# Reshaping a minibinder against a Pop8-like protein

The target is the ribonucleases P/MRP subunit Pop8-like domain-containing protein from Arctia plantaginis.

Target sequence: MSSQYYYLDIETSTELNALTVRRSIEVAAKSIFGECGAAELNVDVLRSEGRRALLRVHEEKLRKLWAALTLAASELRVLKHSPSLQALI

Starting binder: SKEFFQMKVAVLEALQEGDLRKALKHIEDFINNAPLKEEDRARLRKSLAELYDKAEEHEKAGGEGAEARAKAIMLQIVFLLDSIDDALN

The predicted pose of the binder on its target:
Amino acid sequence: MSSQYYYLDIETSTELNALTVRRSIEVAAKSIFGECGAAELNVDVLRSEGRRALLRVHEEKLRKLWAALTLAASELRVLKHSPSLQALI
Amino acid sequence: SKEFFQMKVAVLEALQEGDLRKALKHIEDFINNAPLKEEDRARLRKSLAELYDKAEEHEKAGGEGAEARAKAIMLQIVFLLDSIDDALN
């Protein structure tokens, strides 16, 4: 069963590379949803440049991703979101 | 469902803004209009009313510990989204 993607354009509090953004997301998700819940998230960091990053996640996992950012990753903030990658580029 | 997904996005936006009442209003509007069994609707409304009370108590209390208290309520709101999902399926 295929699932649709959703995209988040986020701002970071300092300049972070893609690996650091991914780590921050993983730490936040583990802290809120536990190791198993975080492992199911499967977030892709498509671009990380300056204080902006572009994330891709399966639509059904958006709730967990965004909740984790809000609750446990104050250095990451969603600025824009869309079901269309083109809308964010 | 499309309406459920749109409600989740609106809730997550409101939570990132720190606006607990706005998040709860989105949920309330959805519960009032969604195709739910009446027993599920009544149960969800009770949970919603409890969260409105907690948000009010939080606003009155203010001060020390406010951020942690708000995040605890936000997490309960996120879990309410799971309860609604279960009721729809």

All structures and binding effects here are computed estimates, and confirming them would take experiments.

## Round 1: Gln16→Glu

Gln16, on binder helix 1, hydrogen-bonds to the target's Trp66 and Val78 backbone while resting against its Arg77 and Val78. Swapping it for glutamate is predicted to be severely damaging, so the starting design remains the template.

The variant cannot be placed on the target with confidence. Glutamate has nearly the shape of glutamine but lacks the amide's ability to donate hydrogen bonds, so the likely trouble is a lost donor and a charge in a site suited to a neutral group.

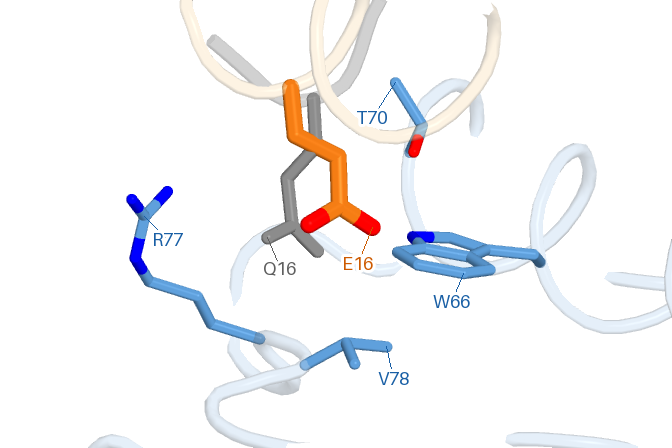
Gln16→Glu laid onto the template's pose, with the old side chain gray, the new one orange and target Trp66, Thr70, Arg77 and Val78 blue. Only one of the repeated predictions is pictured each time, with dashes for its possible hydrogen bonds; only those that persist from model to model count as bonds in the text.

## Round 2: Leu81→Phe

On binder helix 4, Leu81 lies against target Arg63. With phenylalanine here, the design is a poorer predicted binder, and the swap is dropped.

The ring still meets Arg63, and binder Phe79 picks up a contact with target Phe33, so the contacts alone do not explain the decline. A broad, rigid ring may simply fit less comfortably beside the arginine.

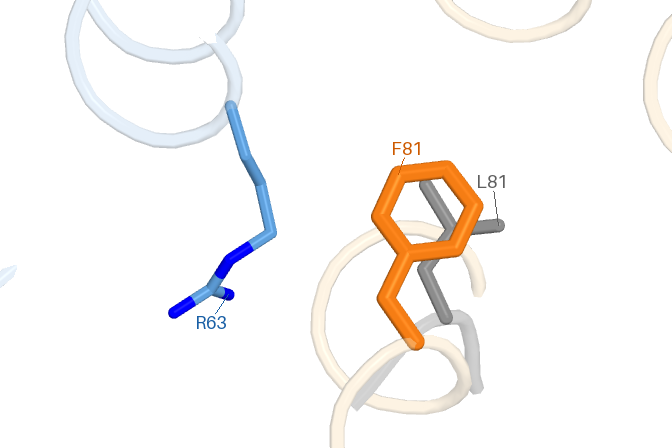
Leu81→Phe beside target Arg63.

## Round 3: Lys71→Trp

Lys71, earlier in binder helix 4, leans on target Leu71 and hydrogen-bonds to its backbone. Tryptophan in its place makes a far poorer predicted binder, and the template keeps lysine.

No reliable binding arrangement emerges, so there are no new contacts to inspect. My guess is that the bulky indole cannot settle into a space that a slender, flexible chain reaches easily.

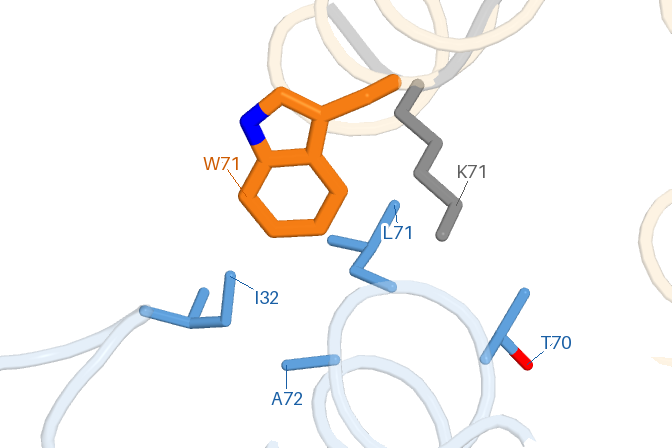
Lys71→Trp laid onto the template's pose, near target Ile32, Thr70, Leu71 and Ala72.

## Round 4: Lys22→Ala

Lys22 sits on binder helix 2 and has no lasting contact with the target. Trimming it to alanine is predicted to be advantageous, and this variant becomes the template.

Ala22 does not engage the target either, but binder Glu17 now forms a salt bridge with target Arg77. Removing the lysine may free Glu17 from a competing attraction within the binder, or make the binder's surface more welcoming to an arginine. Either way, the effect appears indirect.

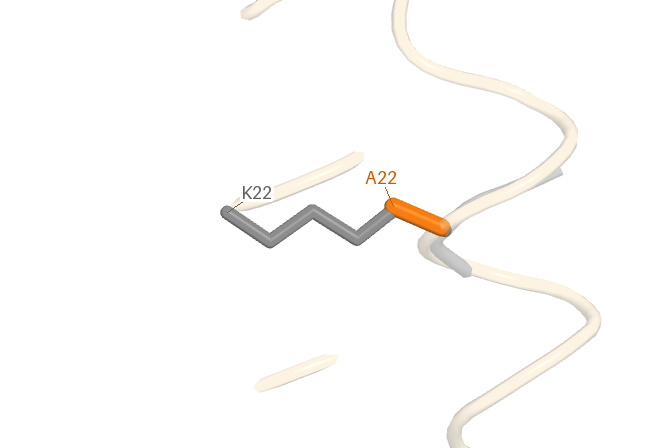
Lys22→Ala, with no target residue close enough to draw.

## Round 5: Lys8→Asp

Lys8, on binder helix 1, also lacks a steady partner on the target. Reversing its charge with aspartate gives a better predicted binder, so the template now carries Lys8→Asp + Lys22→Ala.

Asp8 lies against target Arg63 and forms a salt bridge with it. The same arginine gains a contact with binder Phe4 and a salt bridge with binder Asp85. Replacing a like charge with an opposite one probably helps Arg63 settle between helices 1 and 4.

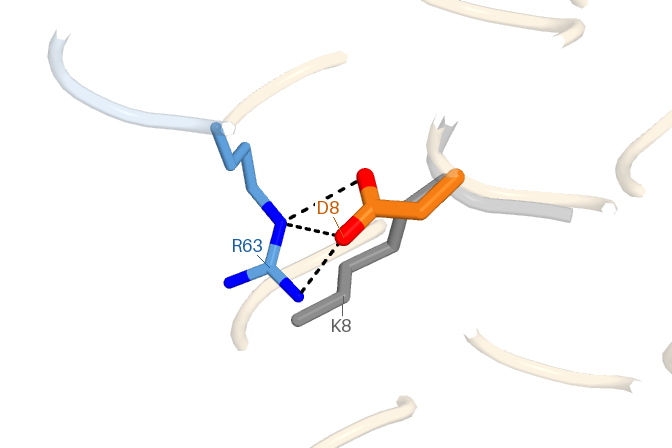
Lys8→Asp next to target Arg63.

## Round 6: Asp85→Ser

Asp85, on binder helix 4, makes one of those new salt bridges to target Arg63. Serine here is predicted to be tolerated, and with no clear gain the template stays as it is.

Ser85 only grazes the arginine. The lost bridge seems dispensable, perhaps because binder Asp8 and Asp82 already supply negative charge around Arg63.

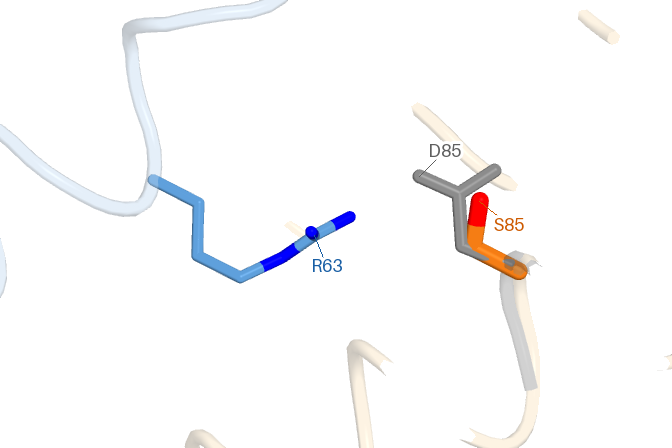
Asp85→Ser, shown with target Arg63.

## Round 7: Leu81→Gln

Binder Leu81, still resting against target Arg63, now becomes glutamine. Predicted binding is about the same, and leucine is retained.

Gln81 keeps the contact, although binder Asp8 no longer nestles against the arginine. The position apparently does not require a hydrophobic residue. Since a flexible polar chain is accepted, the trouble with phenylalanine was more likely its size or shape.

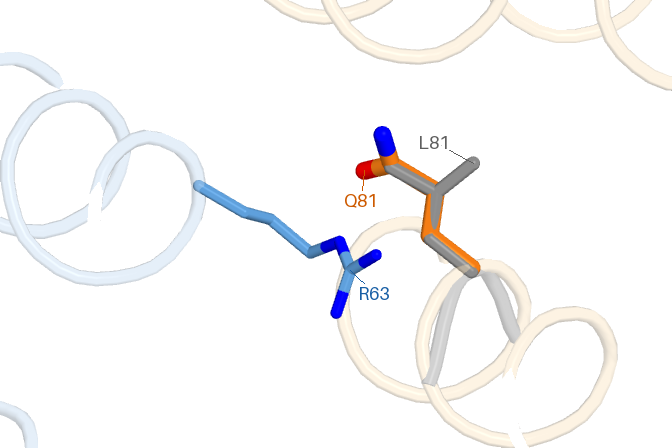
Leu81→Gln alongside target Arg63.

## Round 8: Lys71→Glu

This swap reverses the charge of binder Lys71, which touches target Leu71 and donates a hydrogen bond to its backbone. The change is predicted to be tolerated, but is not carried forward.

Glu71 loses the hydrogen bond and stays against the leucine. That suggests neither the bond nor the positive charge is essential, and supports a steric reading of the tryptophan result.

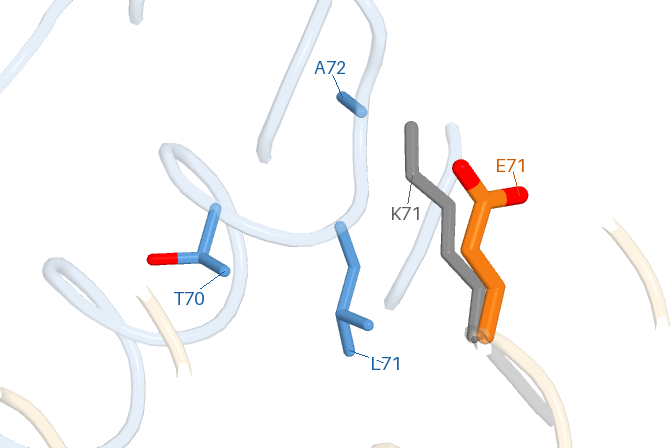
Lys71→Glu near target Thr70, Leu71 and Ala72.

## Round 9: Leu75→Phe

A turn farther along binder helix 4, Leu75 also contacts target Leu71. Enlarging it to phenylalanine yields neither a better nor a poorer predicted binder, and the template is unchanged.

Phe75 keeps that contact and reaches target Ile32 as well. There seems to be room for a ring on this hydrophobic patch, though touching more of it brings no evident benefit.

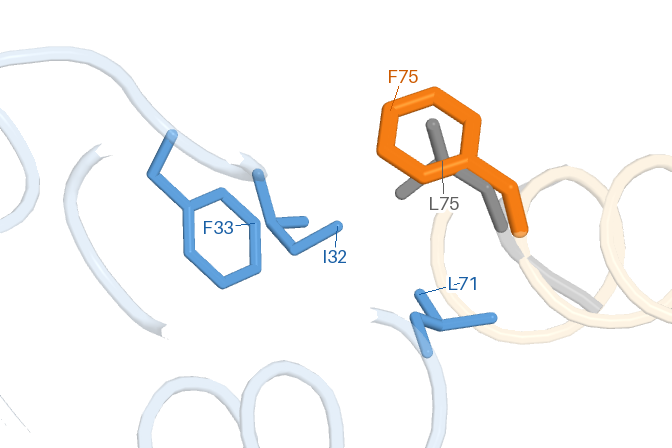
Leu75→Phe with target Ile32, Phe33 and Leu71.

## Round 10: Leu12→Glu

Leu12, on binder helix 1, fits against target Arg63, Trp66 and Ala67. Glutamate here is predicted to be highly damaging, and the swap is discarded.

Of those partners, Glu12 keeps only Trp66. Binder Glu13 loses its hold on target Trp66 and His81, and binder Gln16 comes away from target Arg77. New contacts appear from binder Leu15, Leu75 and Val78 to target Trp66, Ile32 and Phe33, respectively, which suggests a shifted interface. Burying a carboxylate where leucine sat probably costs too much, even with an arginine nearby.

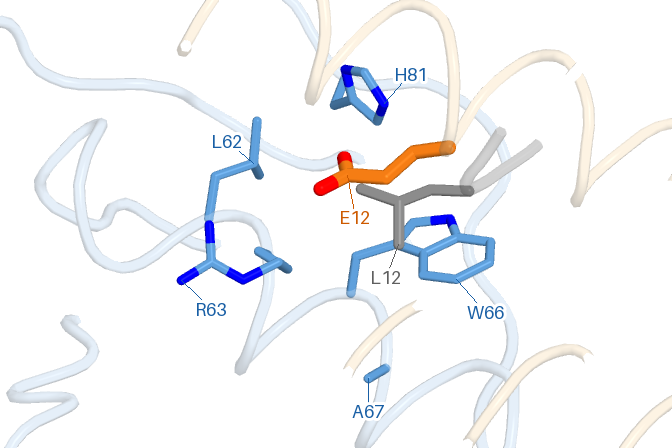
Leu12→Glu among target Leu62, Arg63, Trp66, Ala67 and His81.

## Round 11: Asp8→Glu

Binder Asp8 touches target Arg63 and pairs with its charge, and glutamate lengthens it by a methylene. The swap is predicted to be tolerated, leaving aspartate in the template.

Glu8 preserves both interactions, while binder Leu12 loses its contact with the arginine. Charge appears to matter more than exact reach here, perhaps because the long arginine side chain can adjust.

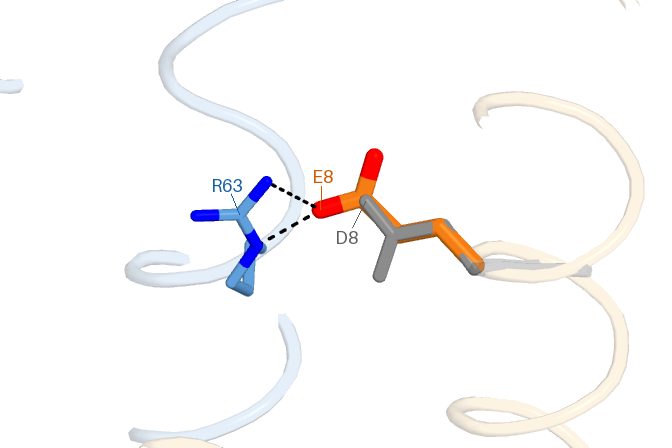
Asp8→Glu beside target Arg63.

## Round 12: Leu36→Phe

Leu36 lies in a binder loop, without persistent target contact. Phenylalanine leaves predicted binding essentially unchanged and is not adopted.

Phe36 finds no steady partner either. Exchanging hydrophobic residues away from the contact surface, with no change in charge, presumably alters little that the target can sense.

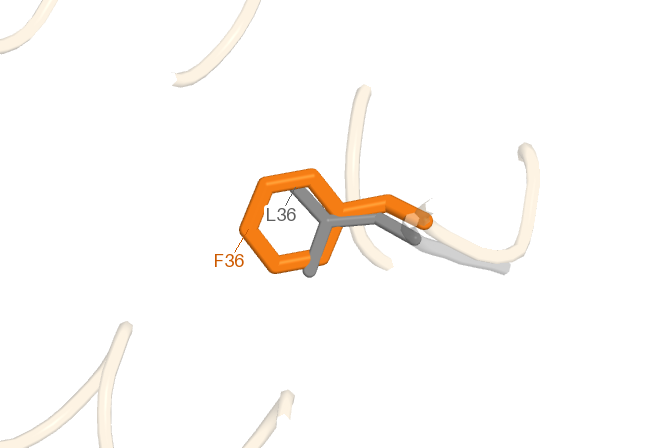
Leu36→Phe, with no target residue near enough to show.

## Round 13: Asp85→Glu

Binder Asp85, salt-bridged to target Arg63, is exchanged for the longer acid. The result is a comparable predicted binder, so the template stands.

Glu85 maintains the bridge, while binder Leu12 slips off target Ala67. As with serine, the position looks permissive, and extra reach seems to add nothing.

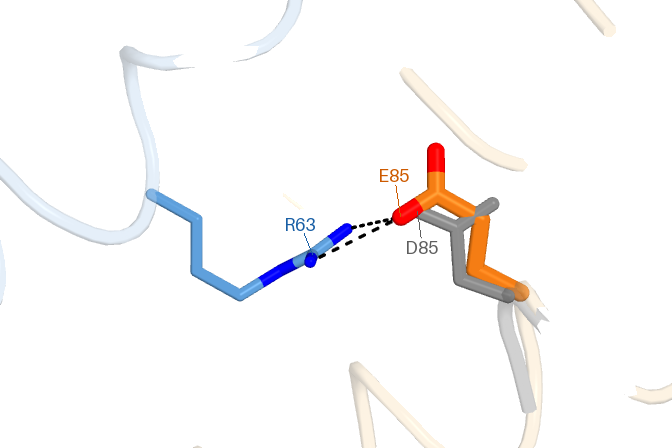
Asp85→Glu next to target Arg63.

## Round 14: Glu13→Leu

Glu13, on binder helix 1, rests on target Trp66 and hydrogen-bonds to target His81. Leucine is predicted to be tolerated here, though the template keeps glutamate.

Leu13 retains the tryptophan contact but cannot make the hydrogen bond, and binder Val9 now meets Trp66 too. Added hydrophobic contact may offset the lost bond, or the bond may have contributed little to begin with.

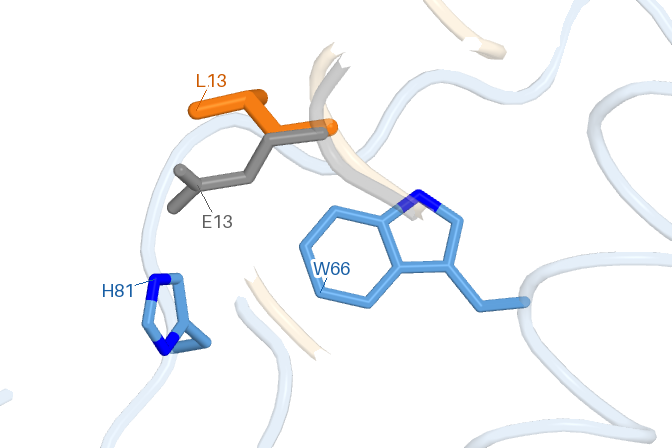
Glu13→Leu with target Trp66 and His81.

## Round 15: Asp85→Gln

Here a neutral amide replaces binder Asp85, a charged partner of target Arg63. Predicted binding hardly moves, and the swap is set aside.

Gln85 hydrogen-bonds to the arginine in place of the salt bridge. With serine, glutamate and glutamine all accepted, a charge at this position is unlikely to be the main source of the gain from Lys8→Asp.

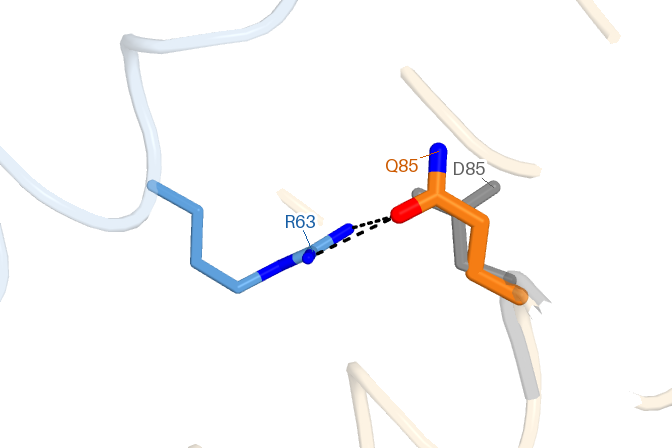
Asp85→Gln alongside target Arg63.

## Round 16: Ala10→Ser

Ala10 belongs to binder helix 1 but makes no regular contact with the target. Adding a hydroxyl to give serine is predicted to be tolerated, and alanine stays in the template.

Ser10 remains out of the interface, which probably explains its small effect. Binder Leu12 loses touch with target Ala67, again at no apparent cost.

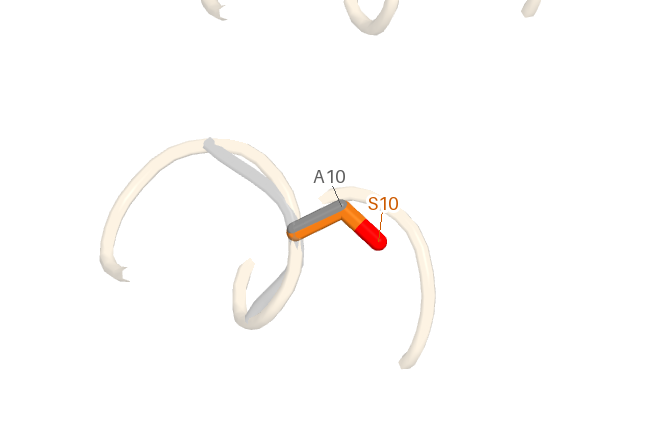
Ala10→Ser, with no target residue within drawing range.

## Round 17: Glu17→Asp

Glu17, on binder helix 1, has paired with target Arg77 since Lys22→Ala. Shortening it to aspartate produces a similar predicted binder, and the template does not change.

Asp17 still forms the salt bridge. As at binder position 8, an arginine partner seems able to accommodate either acid.

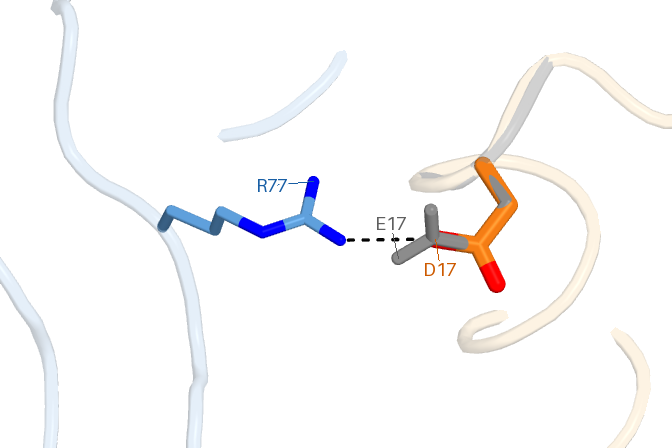
Glu17→Asp near target Arg77.

## Round 18: Val9→Ile

Val9, on binder helix 1, only brushes target Leu62, Trp66 and His81. The slightly larger isoleucine is predicted to be tolerated, without earning a place in the template.

Ile9 makes fuller contact with target Leu62 and Trp66 and reaches target Tyr6. A hydrophobic chain suits those neighbours, and the contacts do not reveal why the closer fit brings no gain.

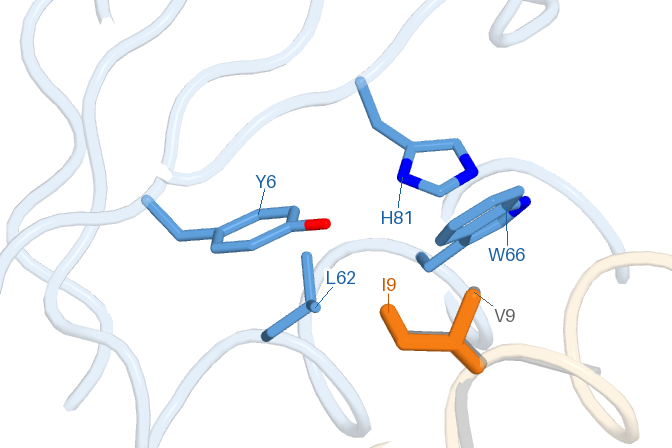
Val9→Ile among target Tyr6, Leu62, Trp66 and His81.

## Round 19: Lys71→Arg

Arginine preserves the charge of binder Lys71, which lies against target Leu71 and bonds to its backbone. Predicted binding stays about level, so lysine remains.

Arg71 touches target Leu71 and Ala73 without the backbone hydrogen bond, and binder Gln16 settles against target Trp66. Lysine, glutamate and arginine all serve where tryptophan does not, which points to flexibility and shape over charge.

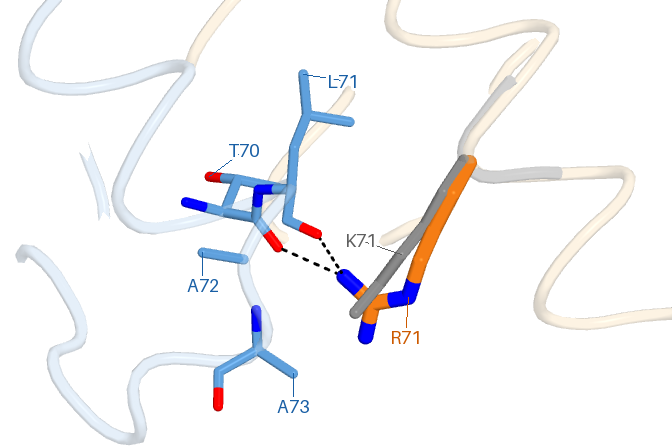
Lys71→Arg with target Thr70, Leu71, Ala72 and Ala73.

## The final design: Lys8→Asp + Lys22→Ala

The best design is the template from round 5. It is a far better predicted binder than the starting design, and its interface is modelled with confidence.

Final binder: SKEFFQMDVAVLEALQEGDLRAALKHIEDFINNAPLKEEDRARLRKSLAELYDKAEEHEKAGGEGAEARAKAIMLQIVFLLDSIDDALN

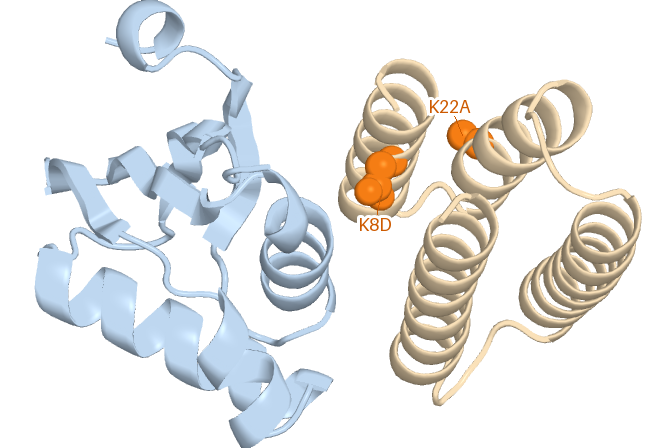
The whole final complex, with the target pale blue, the binder pale orange and the Lys8→Asp + Lys22→Ala side chains as orange spheres.

## What this target wants from a binder

The predictions favor an interface built from binder helices 1 and 4. On helix 1, they favor hydrophobic Leu12 against target Arg63, Trp66 and Ala67, and the neutral amide of Gln16 bonded to target Trp66 and the Val78 backbone. Binder Phe5 covers target Tyr6, Glu59 and Leu62. On helix 4, Met74 and Leu75 meet target Leu71, and binder Val78 meets target Arg63 and Ala67. Binder Phe5, Met74 and Val78 were never varied, so their importance is inferred from contacts alone.

The predictions also favor acids facing the target's arginines: aspartate or glutamate at binder position 8, alongside the untested Asp82, for Arg63, and either acid at position 17 for Arg77. Both predicted gains come from replacing a binder lysine that had no steady target contact, so charges outside the visible contacts deserve attention.

Binder positions 13 and 85 allow some variety, and positions 71 and 81 accept flexible, nonaromatic chains of differing polarity. Larger hydrophobic residues at 9 and 75 add contacts without improving predicted binding. What the predictions argue against is glutamate at binder position 12 or 16, tryptophan at 71 and, less severely, phenylalanine at 81.